# A nanobody against a pilus formation protein

The target is a pilus formation protein N-terminal domain-containing protein from Burkholderiales, and the sequence here may be one domain of it.

Target sequence: MLAFGAPAGAQVGVRNFPSDALRATMVVVQPPEIRMDGRTMRLSPGARIFGTTNTVVLSASLVGQELTVNFVADGLGHAHQVWILTPAEAAEKRPRAGDQRNWRTSADGAN

Starting nanobody (VHH, 113 residues): QVQLQESGGGLVQPGGSLRLSCAASGTGFSYLLMGWYRQAPGKERELVASISSSGKTYYAESVEGRFTISRDNVKNTLYLQMNSLKPEDTAMYYCRDIIGGSWGQGTQVTVSS

Here is the predicted structure of the unmutated complex.
């Protein structure tokens, strides 16, 4: 029996992301204006950006940086939750917006 | 690049119902945030309803309680059930892959007495 437990969400440095989250390279242009894979997009009014330590990061502090993220859009298509990824998290394959196939399967690899 | 084709529009009396369909061709439909937009004459297109890949829905206030968006990921089809139609619902209705940006060609809905 361990003398104390690790905090939830701290194990191995890999967070769980919603199944509908998409991968992108994000650039914050001037909040709320961002780009995701070069497409103009907006942060929603209540958007949260989480850093690699899972703490909230101000979008203004990120202006001009190229960031590998997973994100979830709201029903209007604005980025509502954004996670700046660790290298371990970025290794997971995940669909990008505008992809003909949002992700590949083993069947796609056979081609 | 998903290709989208709407159907099911028509002329209906106030209080009536229509069901719009949007057939998607190509792959990846089940992963898309899909929406219905409408454009009345002289107005900009507006989002009417959306449905996420996980089934989470959004409705414009003007249609809440009257319209129901749904999807069938086996048939690659998006639906809009429109009940209690009003003359102000008259518009060209479009389906859209909201994040990817693709539009359908539109289907006309006309509500008049």
């Amino acid at each position: 029996m361990l003398a104390f437990g690790a905090p939830a969400g701290a194990q191995v440095g890999v967070r769980n992301f919603p199944s509908d989250a998409l991968r992108a390279t994000m650039v914050v242009v001037q909040p709320p204006e961002i780009r995701m894979d070069g497409r103009t997009m907006r942060l929603s009014p209540g958007a949260r950006i989480f850093g690699t330590t899972n703490t909230v990061v101000l979008s203004a502090s990120l202006v001009g940086q190229e960031l590998t993220v997973n994100f979830v859009a709201d029903g209007l298509g604005h980025a509502h939750q954004v996670w700046i990824l660790t290298p371990a998290e970025a290794a997971e394959k995940r669909p990008r917006a505008g992809d003909q196939r949002n992700w590949r399967t083993s069947a796609d690899g056979a081609n | 690049q998903v290709q989208l084709q709407e159907s099911g529009g028509g002329l209906v009396q106030p209080g009536g119902s229509l069901r719009l369909s949007c057939a998607a061709s190509g792959t990846g439909f089940s992963y898309l945030l899909m929406g219905w937009y409408r454009q009345a004459p002289g107005k900009e297109r507006e989002l009417v309803a959306s449905i996420s890949s996980s089934g989470k829905t959004y409705y414009a206030e003007s249609v809440e309680g009257r319209f129901t968006i749904s999807r069938d990921n086996v048939k690659n089809t998006l639906y809009l059930q429109m009940n209690s139609l009003k003359p102000e619902d008259t518009a060209m209705y479009y389906c859209r892959d909201i994040i990817g940006g693709s539009w359908g060609q539109g289907t006309q809905v006309t509500v008049s007495s």

The site combines strands and loops. Initially, the binder's S50, Y58 and framework L47 meet the target's G75–L76 loop, while binder Y31 rests on target W103. Binder I99 lies against target M41, G77 and A97, and the backbone of binder G100 hydrogen-bonds to target R39. Numbering is sequential along each chain, not by an antibody scheme.

All structures and outcomes here are computed, with no binding measurements behind them.

## CDR3 and CDR1 at the target's strands

Trial 1. What does I99->F do in the binder's CDR3?

Prediction: The modelled interaction gets weaker. Isoleucine sits against target M41, G77 and A97, whereas phenylalanine leaves the binder without a reliable placement. The rigid ring may fit this space poorly. The starting design remains the running best.

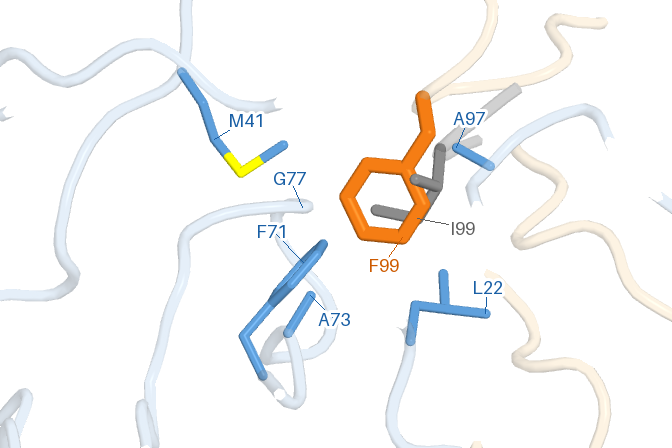
Binder I99->F near target L22, M41, F71, A73, G77 and A97, with the old side chain gray, the new one orange and target residues blue. Throughout, dashed lines are the polar contacts of just the one model drawn; the text follows the consensus of the predictions, so the two can differ.

Trial 2. What follows from L32->G in the binder's CDR1?

Prediction: The modelled interaction strengthens, and the swap is kept. Leucine has no steady target contact, and glycine only grazes target L22. The binder shifts, however, bringing its L33 against target G75. Removing the side chain or freeing the backbone may let neighbouring residues settle.

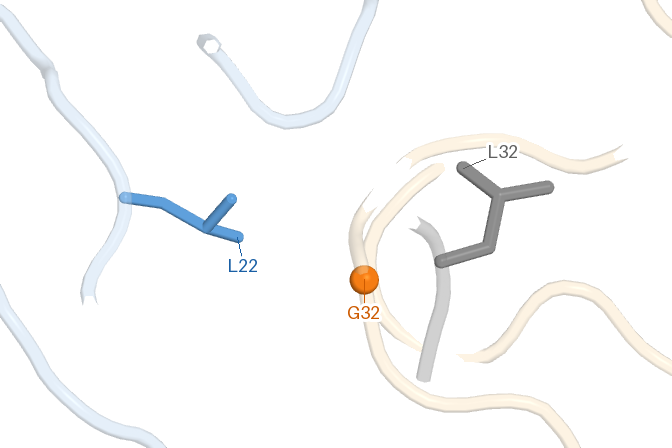
Binder L32->G near target L22, with the old binder overlaid on the new pose.

## CDR2 and the target's loops

Trial 3. How does the binder fare with S50->H in CDR2?

Prediction: The modelled interaction becomes much weaker. Serine hydrogen-bonds to the backbone of target G75, but histidine gives no dependable pose. Its ring is probably too large this close to the target backbone, and serine stays.

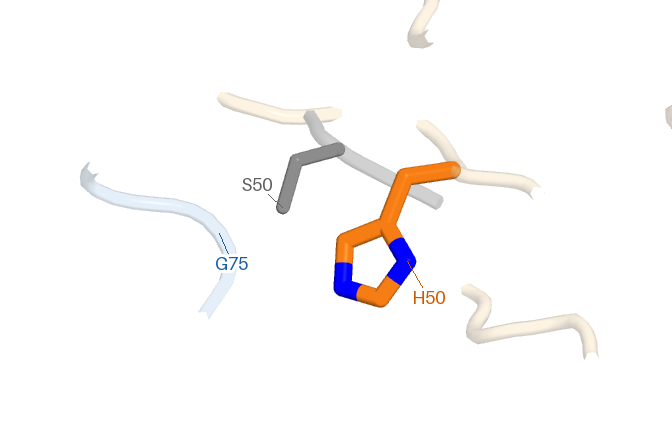
Binder S50->H beside target G75.

Trial 4. What about S50->N at the same position?

Prediction: Again the modelled interaction is far weaker. Asparagine can form hydrogen bonds, yet the binder's placement becomes uncertain. The bond to target G75 seems to need the short reach of serine, which is retained.

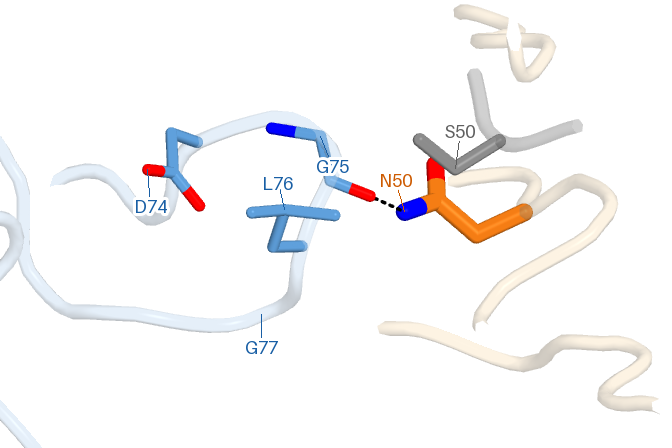
Binder S50->N beside target D74, G75, L76 and G77.

Trial 5. What is the effect of S54->D in the binder's CDR2?

Prediction: It weakens the modelled interaction and is dropped. Serine touches and hydrogen-bonds to target D20. Aspartate instead brings two negative charges together, probably trading that bond for repulsion.

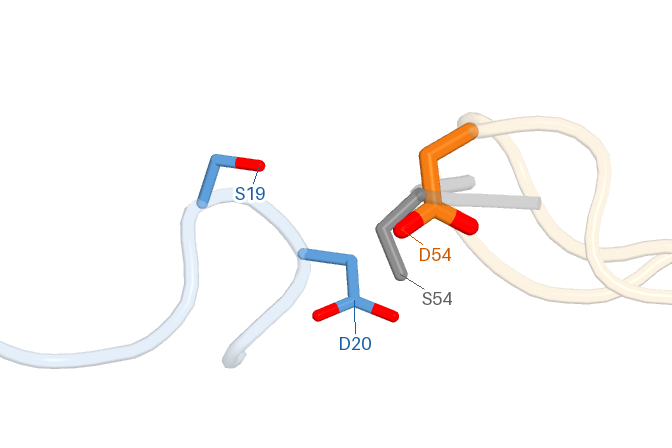
Binder S54->D near target S19 and D20.

## CDR3 and the neighbouring binder loops

Trial 6. What happens with G100->L in the binder's CDR3?

Prediction: The modelled interaction gets stronger, so L100 joins the running best. Glycine by now only brushes target R39, while leucine lies against R39, A97 and G98. This added packing appears to outweigh the lost contact between binder I99 and target G77.

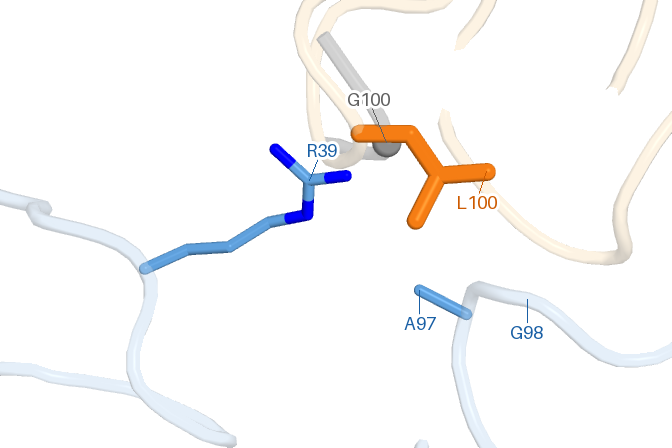
Binder G100->L near target R39, A97 and G98, with the old binder overlaid on the new pose.

Trial 7. How does L33->F in the binder's CDR1 turn out?

Prediction: The modelled interaction weakens sharply. Leucine rests on target G75, whereas phenylalanine yields no trustworthy pose. A flat ring may be the wrong shape against this loop, and leucine stays.

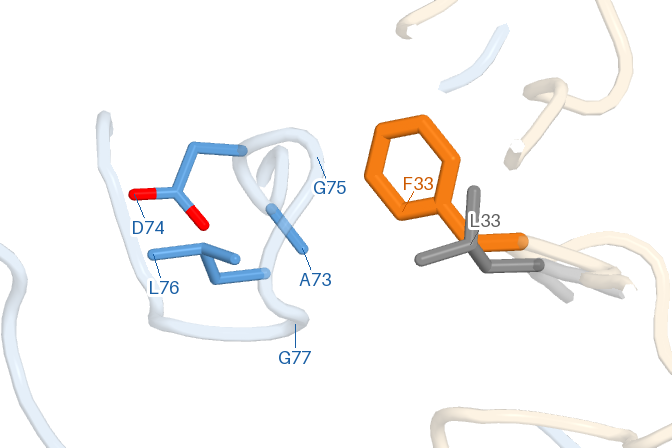
Binder L33->F beside target A73 through G77.

Trial 8. What does L100->Y do in the binder's CDR3?

Prediction: A much weaker modelled interaction results, so leucine remains. Tyrosine meets the same target R39, A97 and G98, while the pose shifts and binder I99 gains target F71. These contacts do not explain the loss.

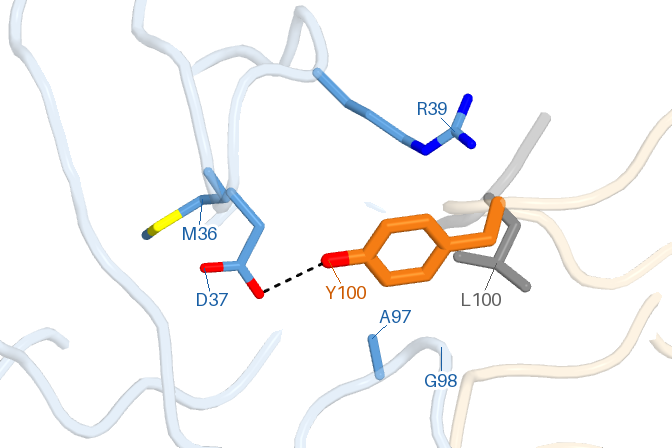
Binder L100->Y near target M36, D37, R39, A97 and G98.

Trial 9. What if the binder takes S53->R in CDR2 together with I99->L in CDR3?

Prediction: The modelled interaction grows stronger, and both swaps are carried forward. In a shifted pose, binder L99 keeps target A97 and exchanges M41 for F71, A73 and G77. Binder R53, like the serine before it, hardly reaches target D20, but binder S52 and the S54 backbone gain hydrogen bonds to that residue. Leucine's branching may suit the largely nonpolar patch, though neither swap is tested alone.

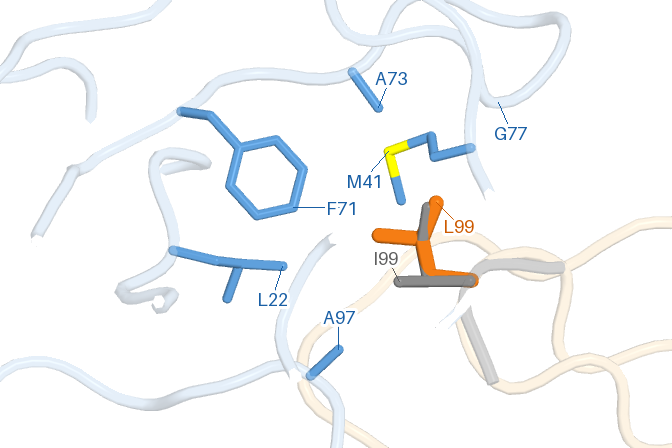
Binder I99->L among target L22, M41, F71, A73, G77 and A97.

## CDR1 and the surface around target G75

Trial 10. What comes of T27->I in the binder's CDR1?

Prediction: The modelled interaction is about unchanged, and threonine stays. Threonine touches and hydrogen-bonds to target Q100. Isoleucine keeps the packing but lacks the hydroxyl, and a new bond between its backbone and that of target N102 may compensate.

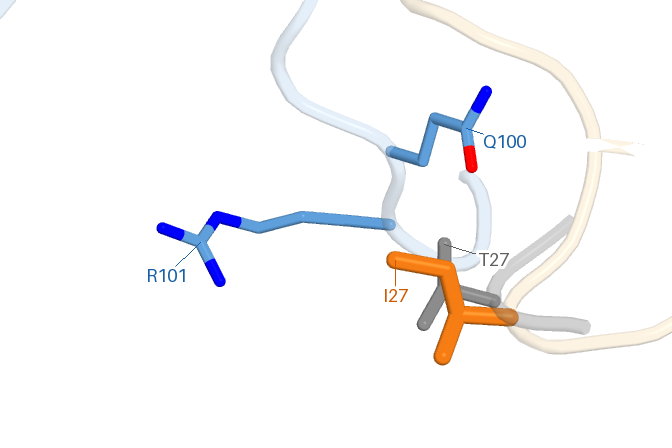
Binder T27->I near target Q100 and R101, with the old binder overlaid on the new pose.

Trial 11. How does the binder respond to L33->W in CDR1 plus I98->L in CDR3?

Prediction: Its modelled interaction gets weaker, and neither swap is kept. Where binder L33 meets only target G75, tryptophan covers A73 through G75 and hydrogen-bonds to the A73 and D74 backbones. Binder L98 presses on target L76 and G77, which isoleucine only skims, and binder Y31 gains target L22. The richer contacts leave the decline unexplained.

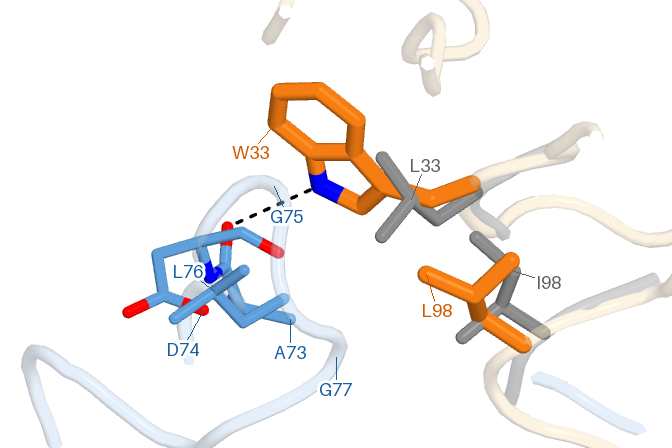
Binder L33->W and I98->L beside target A73 through G77.

Trial 12. What does T27->Q do in the binder's CDR1?

Prediction: The modelled interaction holds roughly steady, and the running best keeps threonine. Glutamine touches target Q100 without the hydrogen bond, suggesting that this bond contributes little.

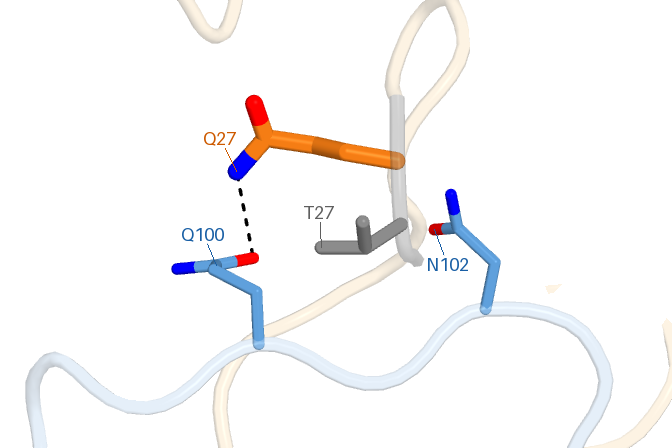
Binder T27->Q near target Q100 and N102, with the old binder overlaid on the new pose.

Trial 13. What follows from Y58->D in the binder's CDR2?

Prediction: The modelled interaction gets much weaker, so tyrosine stays. Its ring covers target G75 and L76, while aspartate scarcely reaches G75. A short, charged side chain is probably a poor substitute on this nonpolar surface.

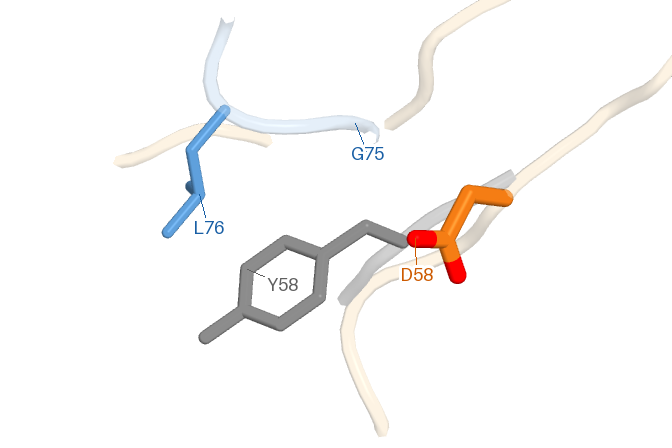
Binder Y58->D beside target G75 and L76.

Trial 14. How does Y31->W fare in the binder's CDR1?

Prediction: There is little change in the modelled interaction, and tyrosine is retained. Both rings lie against target P95, D99 and W103. Tryptophan adds a hydrogen bond to the backbone of target Q100, with no evident benefit.

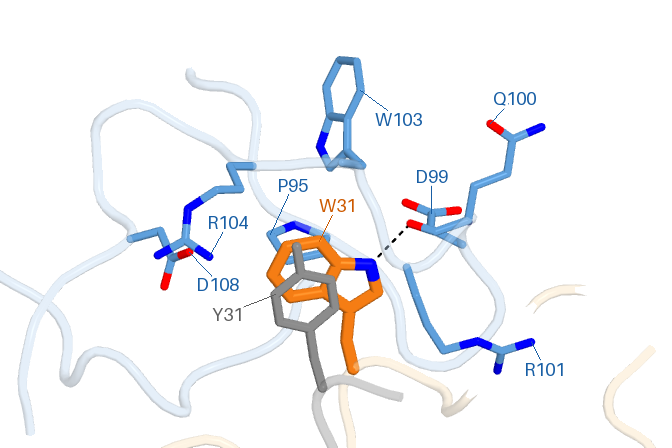
Binder Y31->W with nearby target residues including P95, D99, Q100 and W103.

Trial 15. What happens when the binder combines L33->Y in CDR1 with I98->M in CDR3?

Prediction: The modelled interaction is far weaker, and the pair is dropped. Tyrosine extends leucine's contact from target G75 to A73 and D74, methionine settles on target L76, and binder Y31 gains target L22. However, binder S52 and the S54 backbone lose their bonds to target D20, and binder L99 loses target A73. Local gains may come at the expense of fit elsewhere, though neither swap can be singled out.

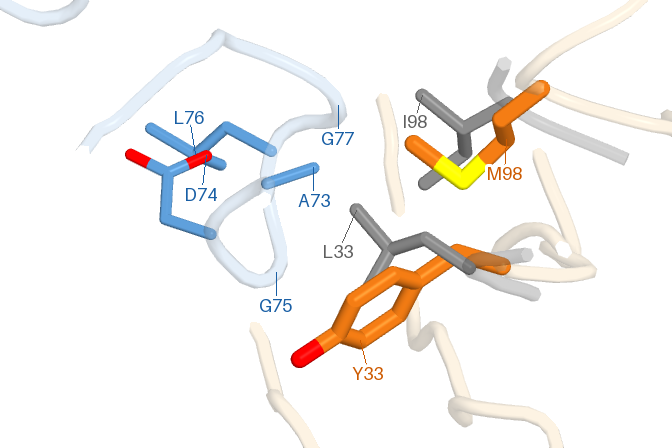
Binder L33->Y and I98->M beside target A73 through G77.

## The patches at target F71 and D20

Trial 16. What is the effect of L99->Y in the binder's CDR3?

Prediction: It greatly weakens the modelled interaction, and leucine stays. Tyrosine keeps target A97 but leaves F71, A73 and G77 for R39, M41 and G98, and hydrogen-bonds to the target's M36 backbone. Binder Y31 gains a backbone bond to target A97, while binder L100 loses target R39 and A97. The ring seems to abandon leucine's patch and displace its own neighbour.

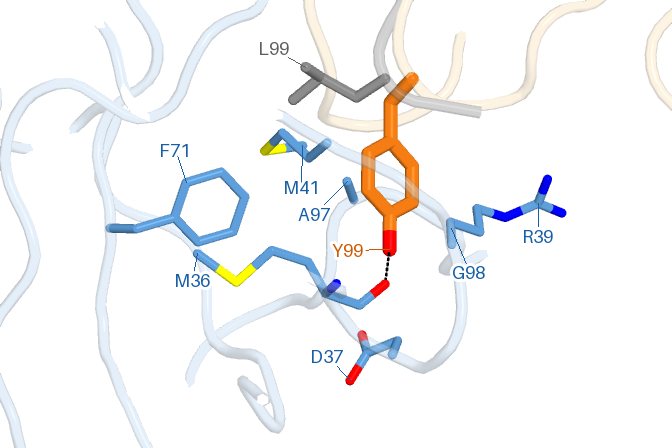
Binder L99->Y near target M36, D37, R39, M41, F71, A97 and G98.

Trial 17. What do R53->Y and S54->P do together in the binder's CDR2?

Prediction: The modelled interaction weakens, and both are discarded. Arginine only grazes target D20, whereas tyrosine touches and hydrogen-bonds to target R101. Proline contacts D20 but has neither serine's hydroxyl nor its backbone NH, and binder S52 also loses its bond. Losing these bonds to D20 is a plausible cause, although the swaps are not separated.

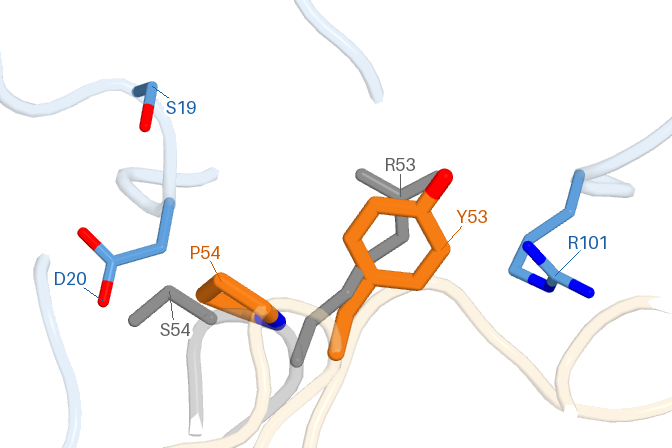
Binder R53->Y and S54->P near target S19, D20 and R101.

## The whole interface

The overall best is the design from trial 9, carrying L32->G, S53->R, I99->L and G100->L. Its modelled interaction is much stronger than the starting design's, and its interface is predicted with confidence.

Final sequence: QVQLQESGGGLVQPGGSLRLSCAASGTGFSYGLMGWYRQAPGKERELVASISRSGKTYYAESVEGRFTISRDNVKNTLYLQMNSLKPEDTAMYYCRDILLGSWGQGTQVTVSS

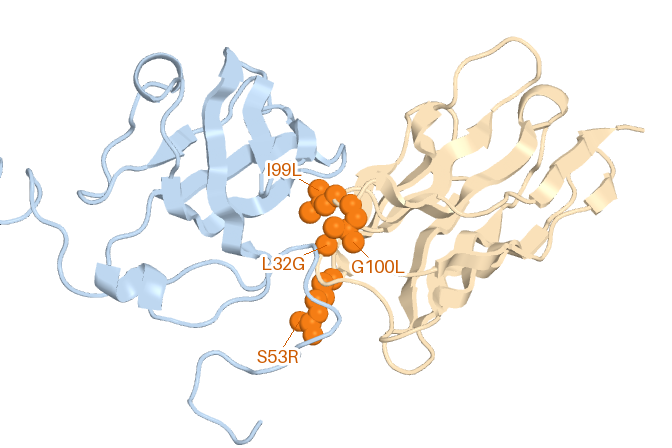
The final complex, with the target pale blue, the binder pale orange and side chains that differ from the start as orange spheres.

The predictions favor leucines at binder positions 99 and 100, the first against target F71, A73, G77 and A97, the second against R39 and A97. Around the target's G75–L76 loop, they favor the binder's small, hydrogen-bonding S50, aromatic Y58 and aliphatic L33, with glycine at 32. Binder L47 also packs there but is untested.

At target D20, the favored design offers hydrogen-bond donors from binder S52 and S54, plus a salt bridge from the untested K56. Binder position 27 tolerates threonine, isoleucine or glutamine, and 31 accepts tyrosine or tryptophan.

The predictions argue against aromatic rings at binder 33, 99 and 100, larger side chains at 50, aspartate at 54 or 58, and possibly proline at 54. On this target, they favor side chains that preserve the surrounding fit over those that merely add contacts.